Target, an ADF-H domain-containing protein from Streptophytina (possibly one domain of a longer chain): MANASTGIGVNDCCKLRFLELKVKKTAPYIIFKIDEAKHEVTVDQIGASGESFEDFAKALPEGECRYAVYDYEFTNADNCKKTKIFFISWCPCTAKVKARMIYAASKERFRRELDGIQLELQATDASELDVELMREKVY
Starting binder, a 75-residue minibinder: SNSDESSSSDDADIQFLIIVFQDFIQQIEDDDARESMEKFYDRVIELFEQNDIDDDELDELLEKIYRPMIRVLRQ

A model of the two together, with the target as the first chain:
Amino acid sequence: MANASTGIGVNDCCKLRFLELKVKKTAPYIIFKIDEAKHEVTVDQIGASGESFEDFAKALPEGECRYAVYDYEFTNADNCKKTKIFFISWCPCTAKVKARMIYAASKERFRRELDGIQLELQATDASELDVELMREKVY
Amino acid sequence: SNSDESSSSDDADIQFLIIVFQDFIQQIEDDDARESMEKFYDRVIELFEQNDIDDDELDELLEKIYRPMIRVLRQ
């Protein structure tokens, strides 16, 4: 009969684009979405060079869930520029309940596929998409 | 009983939900949290199989259960 499922699938492009961001710093962020027909996570949007956190936040749809990675740049105590990669779970209260449940249940499976995630942020409304929350976690 | 089964997109959604929820439950390390999610999962499946729950009741039930699930995942 059918094989037991191991959860959400992950399209190869997710890992490939993430690796490019991590190694080559090709983009400030990547937004991912679940393709319900294929039962897998896919790339939705890749940020352009020079975009800010505010640009990223505006790219997240108000009524739909998404995952994202954001390459957060900061300056440490030695006045050196550093980056840390955040995994961001966007599950707005205005999204459909089934979608919010699917994204919440799939989060850890997907995050584990992206080797090199250092920190996490979970947001359920625009007030939780705040660069101050990211700064708190890096220090 | 097969002639009574729905063939809408909601049926596809429940199958996807089953797959991801079972995988999620297996990853929970805390016994009390896992038991709670197993009971929640059983109730959700029963509701979807009944096929005669109105949408408002379903939304209300899922909202009450979704918030505890989010707390478990933030652990």
């Amino acid at each position: 009969m059918a094989n037991a499922s191991t959860g959400i699938g992950v399209n190869d492009c997710c890992k490939l684009r993430f690796l490019e961001l991590k190694v080559k710093k090709t983009a400030p962020y990547i937004i991912f979405k679940i393709d319900e027909a294929k039962h897998e996570v896919t790339v939705d949007q890749i940020g352009a060079s020079g975009e800010s956190f505010e640009d990223f936040a505006k790219a997240l749809p108000e009524g739909e869930c998404r995952y994202a990675v954001y390459d957060y740049e900061f300056t440490n105590a030695d006045n050196c520029k550093k980056t840390k990669i955040f995994f961001i779970s966007w599950c707005p209260c205005t999204a459909k309940v089934k979608a919010r449940m699917i994204y919440a249940a799939s989060k850890e499976r997907f995050r584990r596929e992206l080797d090199g995630i250092q920190l996490e942020l979970q947001a359920t409304d625009a007030s939780e998409l705040d660069v101050e929350l990211m700064r708190e976690k890096v220090y | 009983s097969n002639s009574d089964e729905s063939s809408s997109s909601d049926d596809a959604d429940i199958q996807f939900l089953i797959i991801v929820f079972q995988d999620f439950i297996q990853q929970i390390e805390d016994d009390d949290a896992r038991e709670s999610m197993e009971k929640f999962y059983d109730r959700v499946i029963e509701l979807f199989e009944q096929n005669d729950i109105d949408d408002d009741e379903l939304d209300e039930l899922l909202e009450k259960i979704y918030r505890p699930m989010i707390r478990v995942l933030r652990q």

The site centers on a target helix. Val97, Lys98, Arg100, Met101, Ile102, Ala104, Ala105 and Arg109 lie along it, and Thr6, Gly7, Ile8, Ile34, Glu36 and His39 sit beside it on loops and strands. The binder meets this surface with its helices 1 and 3. On helix 1, Phe16 packs against target Ile8, Ile34, Glu36, His39 and Ile102, Val20 and Phe24 reach the helix's alanines, and Asp23 forms a salt bridge with Arg109. Asp13 packs on Lys98 but lies near Glu36, a like charge. On helix 3, Leu62, Tyr66, Met69 and Leu73 line the target helix, while Glu63 pairs with Arg100. All structures here are modelled, and every outcome is a computed change in binding that nobody has measured.

Round 1 brings Phe16Gln/Leu62Ala. The pair scores below the parent, which stays. In the parent, Phe16 fills a mixed pocket and Leu62 packs on target Val97 and Met101; with both mutations the model finds no placement it can trust. Losing the large aromatic at 16 probably hurts, since glutamine is polar and less bulky, but the pair doesn't show what the alanine does by itself.

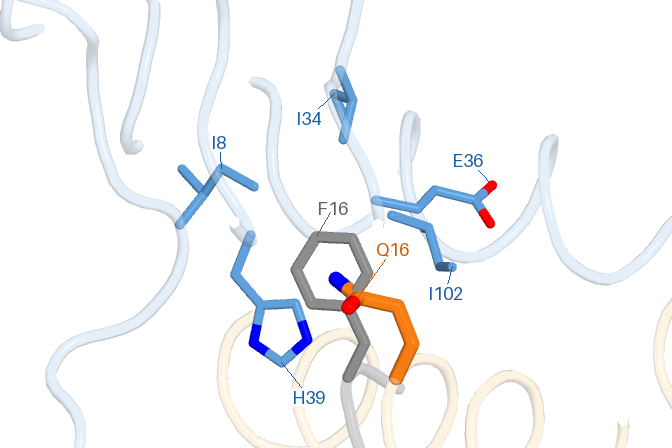
Phe16Gln, with the old side chain in gray, the new one in orange and target Ile8, Ile34, Glu36, His39 and Ile102 in blue; the variant is laid onto the earlier design's pose. The close-ups each come from a single predicted structure, whose polar contacts are dashed; a bond that most other predictions lack is treated as absent in the text.

Round 2 combines Phe16Gln with Asp54Thr. This is predicted to impair binding, and the parent is kept. Asp54 sits in a loop and has no steady contact with the target, whereas Phe16 has five partners there. Again no reliable pose emerges. The likelier cause is the polar replacement at 16, though the two mutations aren't tested apart.

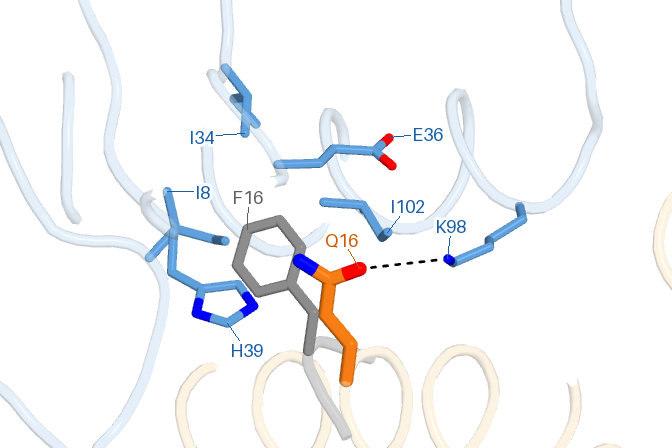
Phe16Gln beside target Ile8, Ile34, Glu36, His39, Lys98 and Ile102.

Round 3 tries Glu63His/Tyr66Arg on helix 3. The calculation disfavors it, so the parent is unchanged. Glu63 packs on target Val97 and pairs with Arg100; Tyr66 packs on Arg100 and Met101. The double mutant has no dependable pose. Arginine at 66 puts a positive charge near target Arg100 just as the negative charge at 63 disappears, a plausible source of repulsion.

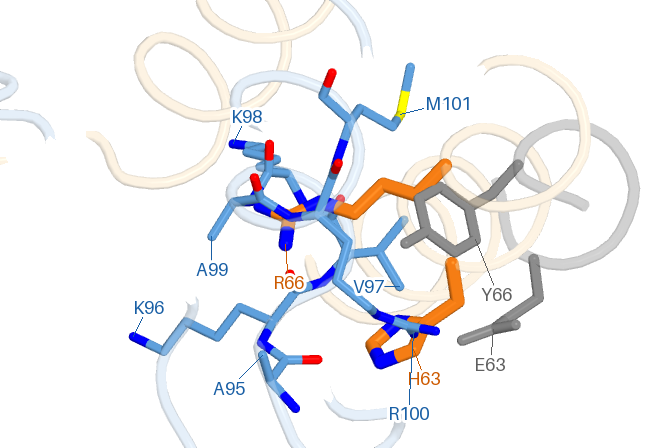
Tyr66Arg and Glu63His near target Ala95, Lys96, Val97, Lys98, Ala99, Arg100 and Met101, with the variant laid onto the earlier design's pose.

Round 4 pairs Asp10Glu with Tyr66Asp. The predicted effect is close to neutral, and the parent stays. Position 10 has no steady contact before or after. The binder shifts: Asp66 only grazes target Ala104, Lys107 and Gln122, and Glu63 loses both Val97 and its salt bridge to Arg100. Met69 also leaves Met101. In exchange, Phe21 gains Ala105, Val44 gains Met101 and Leu58 gains Val97. These gains may offset the losses.

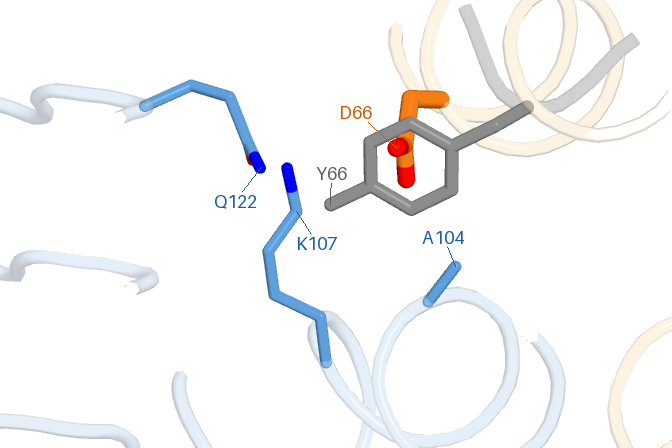
Tyr66Asp near target Ala104, Lys107 and Gln122, with the old binder laid onto the new pose.

Round 5 introduces Asp13Glu/Leu58Phe. It scores above the parent and becomes the new parent. Glu13 still packs on target Lys98 and now also touches Glu36, despite the like charge. Phe58 packs on Lys98, where Leu58 had no steady contact. The added reach of one side chain and the added size of the other both plausibly help around Lys98; their shares can't be separated.

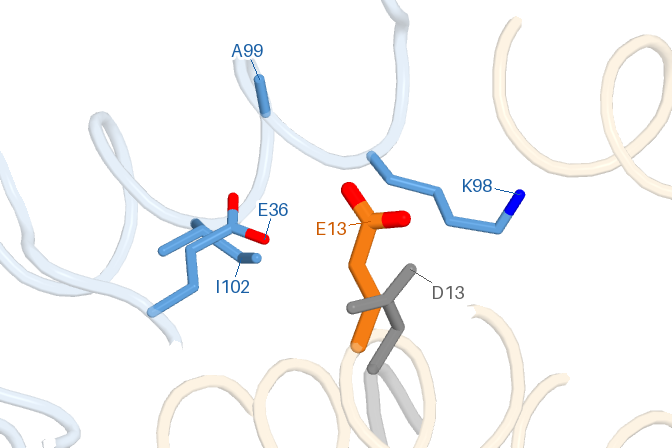
Asp13Glu beside target Glu36, Lys98, Ala99 and Ile102.

Round 6 makes Phe24Gly/Leu73Glu. Binding is predicted to weaken greatly, and both mutations are dropped. Phe24 packs on target Ala105 from helix 1, and Leu73 packs on Ala104 from helix 3. The variant yields no confident placement. Glycine removes the whole aromatic side chain and also tends to loosen a helix, so Phe24Gly is a reasonable suspect, but Leu73Glu may share the blame.

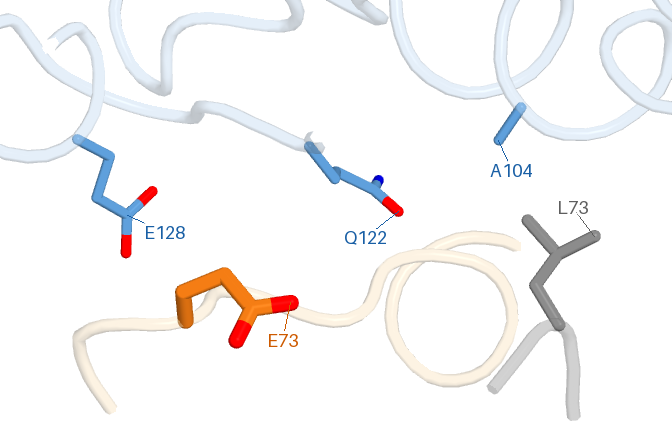
Leu73Glu near target Ala104, Gln122 and Glu128, with the variant laid onto the earlier design's pose.

Round 7 tests Glu13Ala/Phe21Gly. It scores far below the parent, which remains in place. Glu13 packs on target Lys98 and Glu36, while Phe21 makes only a light contact with Ala105 in this parent. No trustworthy pose survives. Alanine gives up the negative charge near Lys98, and glycine is again a poor helix former; either could contribute.

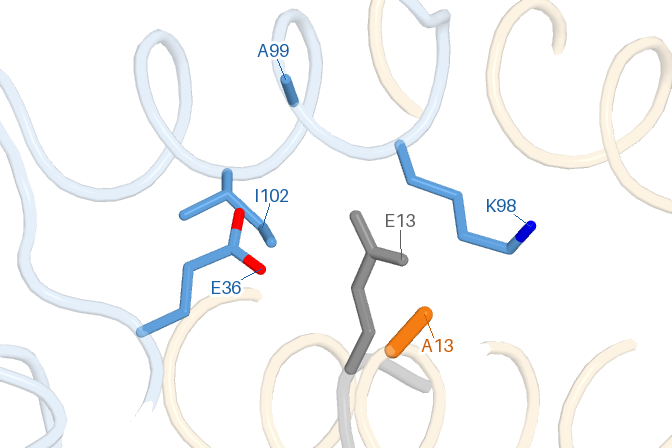
Glu13Ala near target Glu36, Lys98, Ala99 and Ile102, with the variant laid onto the earlier design's pose.

Round 8 places isoleucine at two acidic positions, Glu13Ile/Glu63Ile. The predicted effect is strongly negative, and the parent holds. Glu13 sits by target Lys98, and Glu63 pairs with Arg100 while packing on Val97. The model can no longer place the binder with confidence. Two negative charges facing a basic stretch are lost together, which probably costs more than the added greasy surface returns.

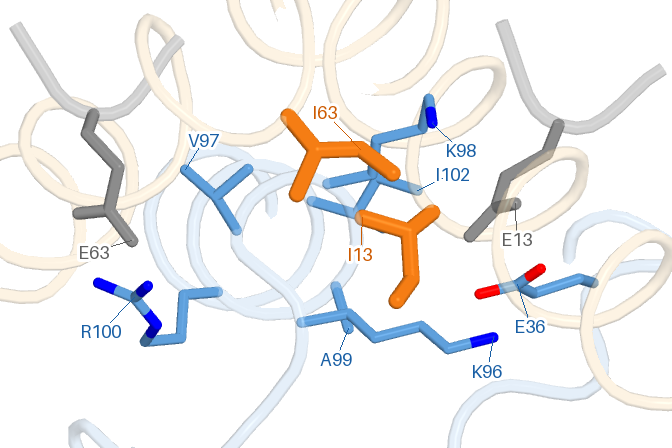
Glu13Ile and Glu63Ile near target Glu36, Lys96, Val97, Lys98, Ala99, Arg100 and Ile102, with the variant laid onto the earlier design's pose.

Round 9 joins three mutations, Gln27Tyr/Leu62Trp/Met69Phe. The calculation disfavors them heavily, and none is kept. Leu62 packs on target Val97, Lys98 and Met101, Met69 on Ala104 and Ala105, and Gln27 just brushes Glu108 and Arg109. The new model has no reliable pose. Three larger aromatic side chains may simply crowd a close-packed surface, though no single one can be blamed.

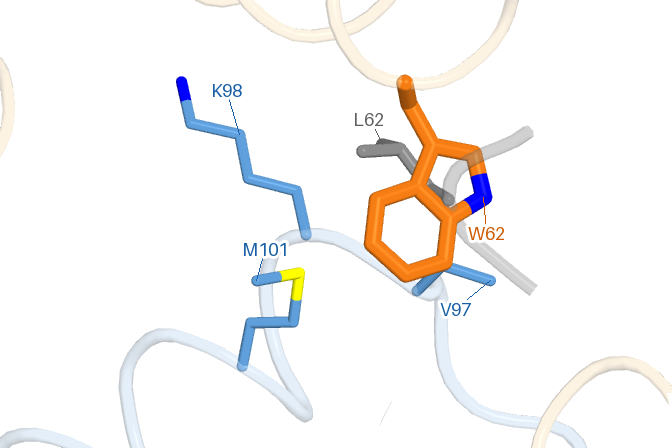
Leu62Trp beside target Val97, Lys98 and Met101.

Round 10 keeps the tyrosine but changes its partner: Gln27Tyr/Leu62Lys. Binding is predicted to be much impaired, so the parent is retained. Lysine at 62 would sit where leucine packs on target Val97, Lys98 and Met101, bringing a positive charge toward Lys98. That is a likely penalty. Gln27Tyr is present here too, and its own effect stays unresolved.

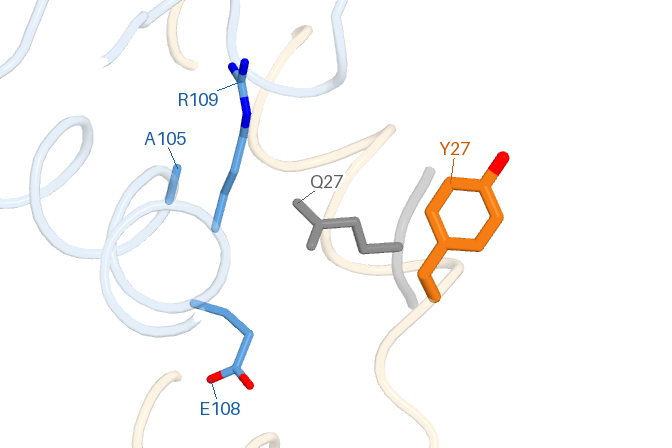
Gln27Tyr beside target Ala105, Glu108 and Arg109.

Round 11 carries Ile45Ala/Asp54Thr/Leu73Gln. It is predicted to strengthen binding, and all three mutations enter the parent. Positions 45 and 54 have no steady target contact before or after. Gln73 still packs on target Ala104 and adds a hydrogen bond from its side chain to that residue's backbone. This polar contact, unavailable to leucine, may account for some of the gain.

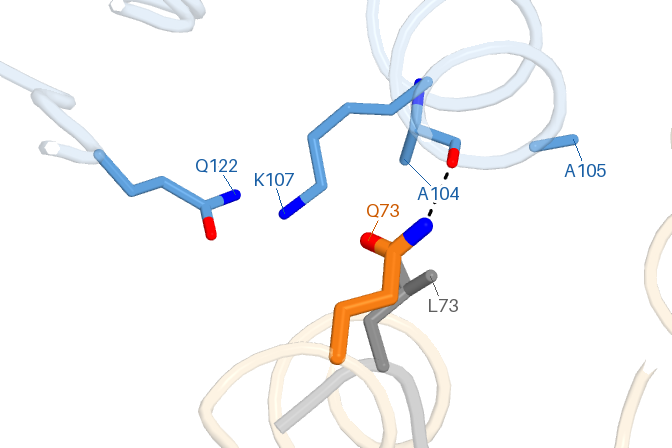
Leu73Gln beside target Ala104, Ala105, Lys107 and Gln122.

Round 12 makes Glu38Gln on helix 2 and Val72Ala on helix 3. The pair is favored by the calculation and is carried forward. Neither position has a steady contact with the target in either model. Elsewhere, binder Arg74 gains a salt bridge with target Glu128, while Met69 drops its contact with Met101. The new charge pair may help, but how these mutations bring it about isn't clear.

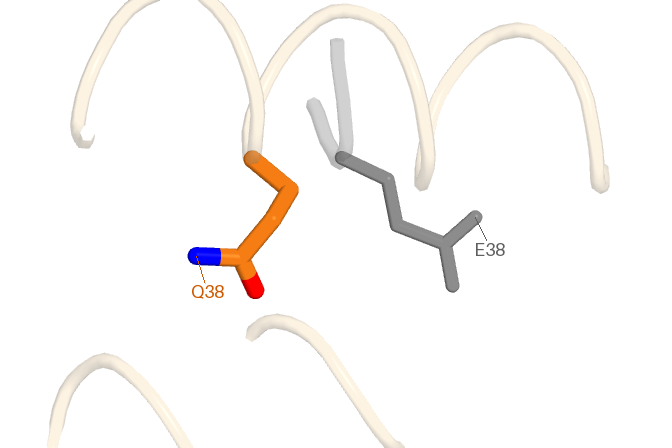
Glu38Gln, with no target residue close enough to be drawn.

Round 13 returns to the aromatic on helix 1 with Phe16Gln/Leu62Glu. It scores far below the parent, which stays. Phe16 still packs on target Ile8, Ile34, Glu36, His39 and Ile102, and Leu62 on Val97 and Met101. The double mutant has no believable pose. Both mutations put polar groups where the parent makes apolar contacts, a probable reason for the loss.

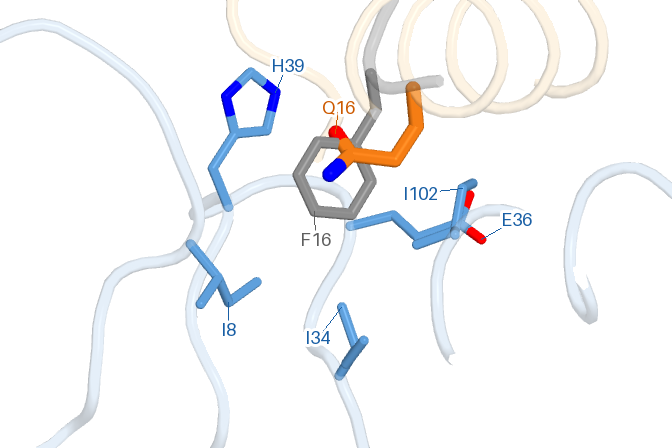
Phe16Gln near target Ile8, Ile34, Glu36, His39 and Ile102, with the variant laid onto the earlier design's pose.

Round 14 pairs Glu63Leu with Met69Tyr. A large loss of binding is predicted, and the parent is untouched. Glu63 holds target Arg100 by a salt bridge and packs on Val97; Met69 packs on Ala104 and Ala105. No firm pose results. Leucine can't replace the charge pairing with Arg100, which likely matters, while the tyrosine's part remains open.

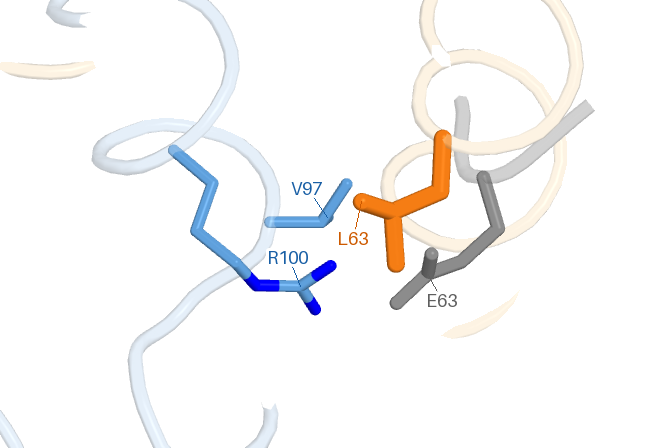
Glu63Leu near target Val97 and Arg100, with the variant laid onto the earlier design's pose.

Round 15 tries Phe58Trp/Gln73Glu. The predicted effect is negative and large, so neither mutation is kept. Phe58 packs on target Lys98; Gln73 bonds to the backbone of Ala104 and packs on Lys107. The model loses its confident placement. A glutamate near Lys107 might have been expected to fit, so the old contacts don't explain this result well.

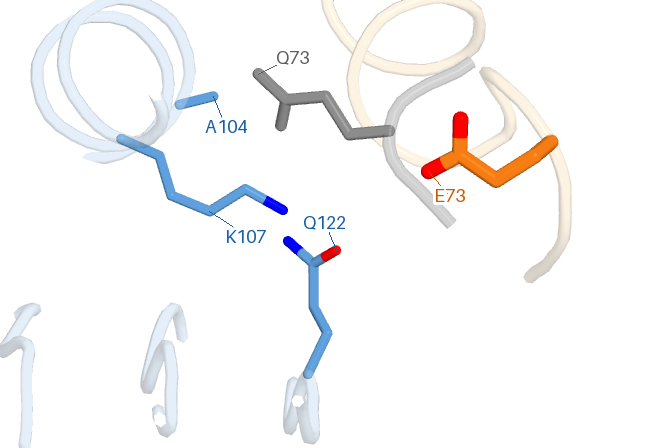
Gln73Glu near target Ala104, Lys107 and Gln122, with the variant laid onto the earlier design's pose.

Round 16 applies Glu5Met/Ile18Leu. It is predicted to improve binding and becomes the parent. Neither residue touches the target steadily, before or after. Around them, Glu13 regains target Glu36, Leu62 gains Lys98 and Met69 gains Met101, while Tyr66 leaves Ala104 and Ile70 leaves Gln122. The contacts offer no clear reason for the gain.

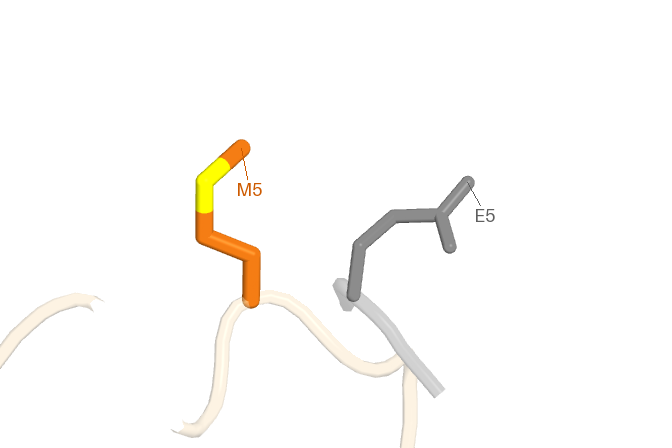
Glu5Met, with no target residue close enough to be drawn.

Round 17 trims two apolar side chains, Leu17Val/Leu62Ala. It scores above the parent, and both mutations are kept. Val17 holds all three of leucine's target contacts, Lys98, Met101 and Ile102. Ala62 still packs on Val97 and Met101 but gives up Lys98, and Glu13 no longer packs on Glu36. The smaller side chains may fit more easily while staying apolar.

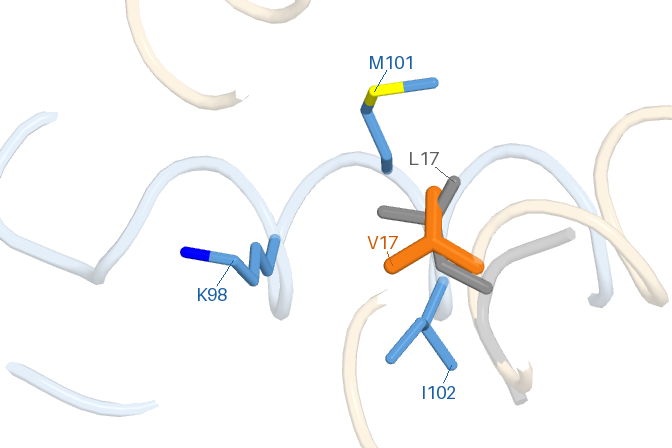
Leu17Val beside target Lys98, Met101 and Ile102.

The overall best is this last parent, predicted to bind far better than the start: SNSDMSSSSDDAEIQFVLIVFQDFIQQIEDDDARESMQKFYDRVAELFEQNDITDDEFDELAEKIYRPMIRAQRQ

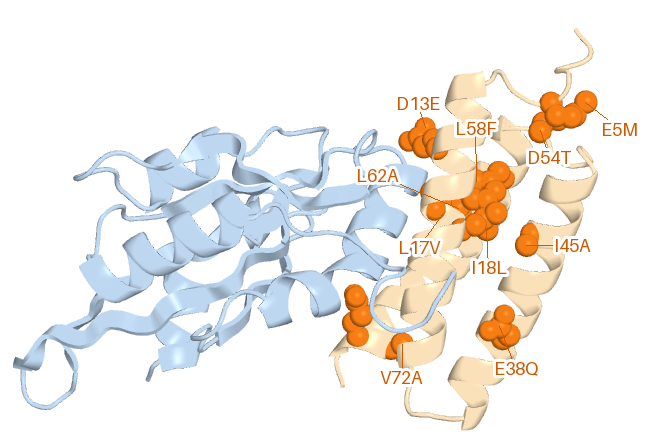
The whole final complex, with the target in pale blue, the binder in pale orange and the side chains that differ from the start as orange spheres.

Its modelled interface is confident. Besides the contacts already described, Asp55 and Asp59 form salt bridges with target Lys98, and Gln27 hydrogen-bonds to Arg112.

For this target, the predictions favor an apolar core flanked by acidic side chains. Position 16 wants a large aromatic: every pairing that puts glutamine there loses. Val17, Val20, Phe21 and Phe24 continue that apolar face along helix 1, although the glycine mutations at 21 and 24 are each tested only alongside another. Position 62 suits a small or medium apolar residue; alanine works beside Val17, while tryptophan, lysine and glutamate appear only in losing combinations.

Acidic residues suit the basic patch. Glutamate at 13 lies by Lys98, and glutamate at 63 pairs with Arg100; apolar replacements at both fail in company, as does histidine at 63. Round 4 adds a caution, since its shifted pose gives up the Arg100 pairing at little predicted cost. Phenylalanine at 58, methionine at 69 and neutral glutamine at 73 belong to the best design, and the substitutes tried for them later all sit in losing combinations. It seems wise to avoid positive charge near Lys98 and Arg100, polar groups in the Phe16 pocket, and several bulky aromatics added at once. Changes away from the interface can also raise the prediction, for reasons the contacts leave open.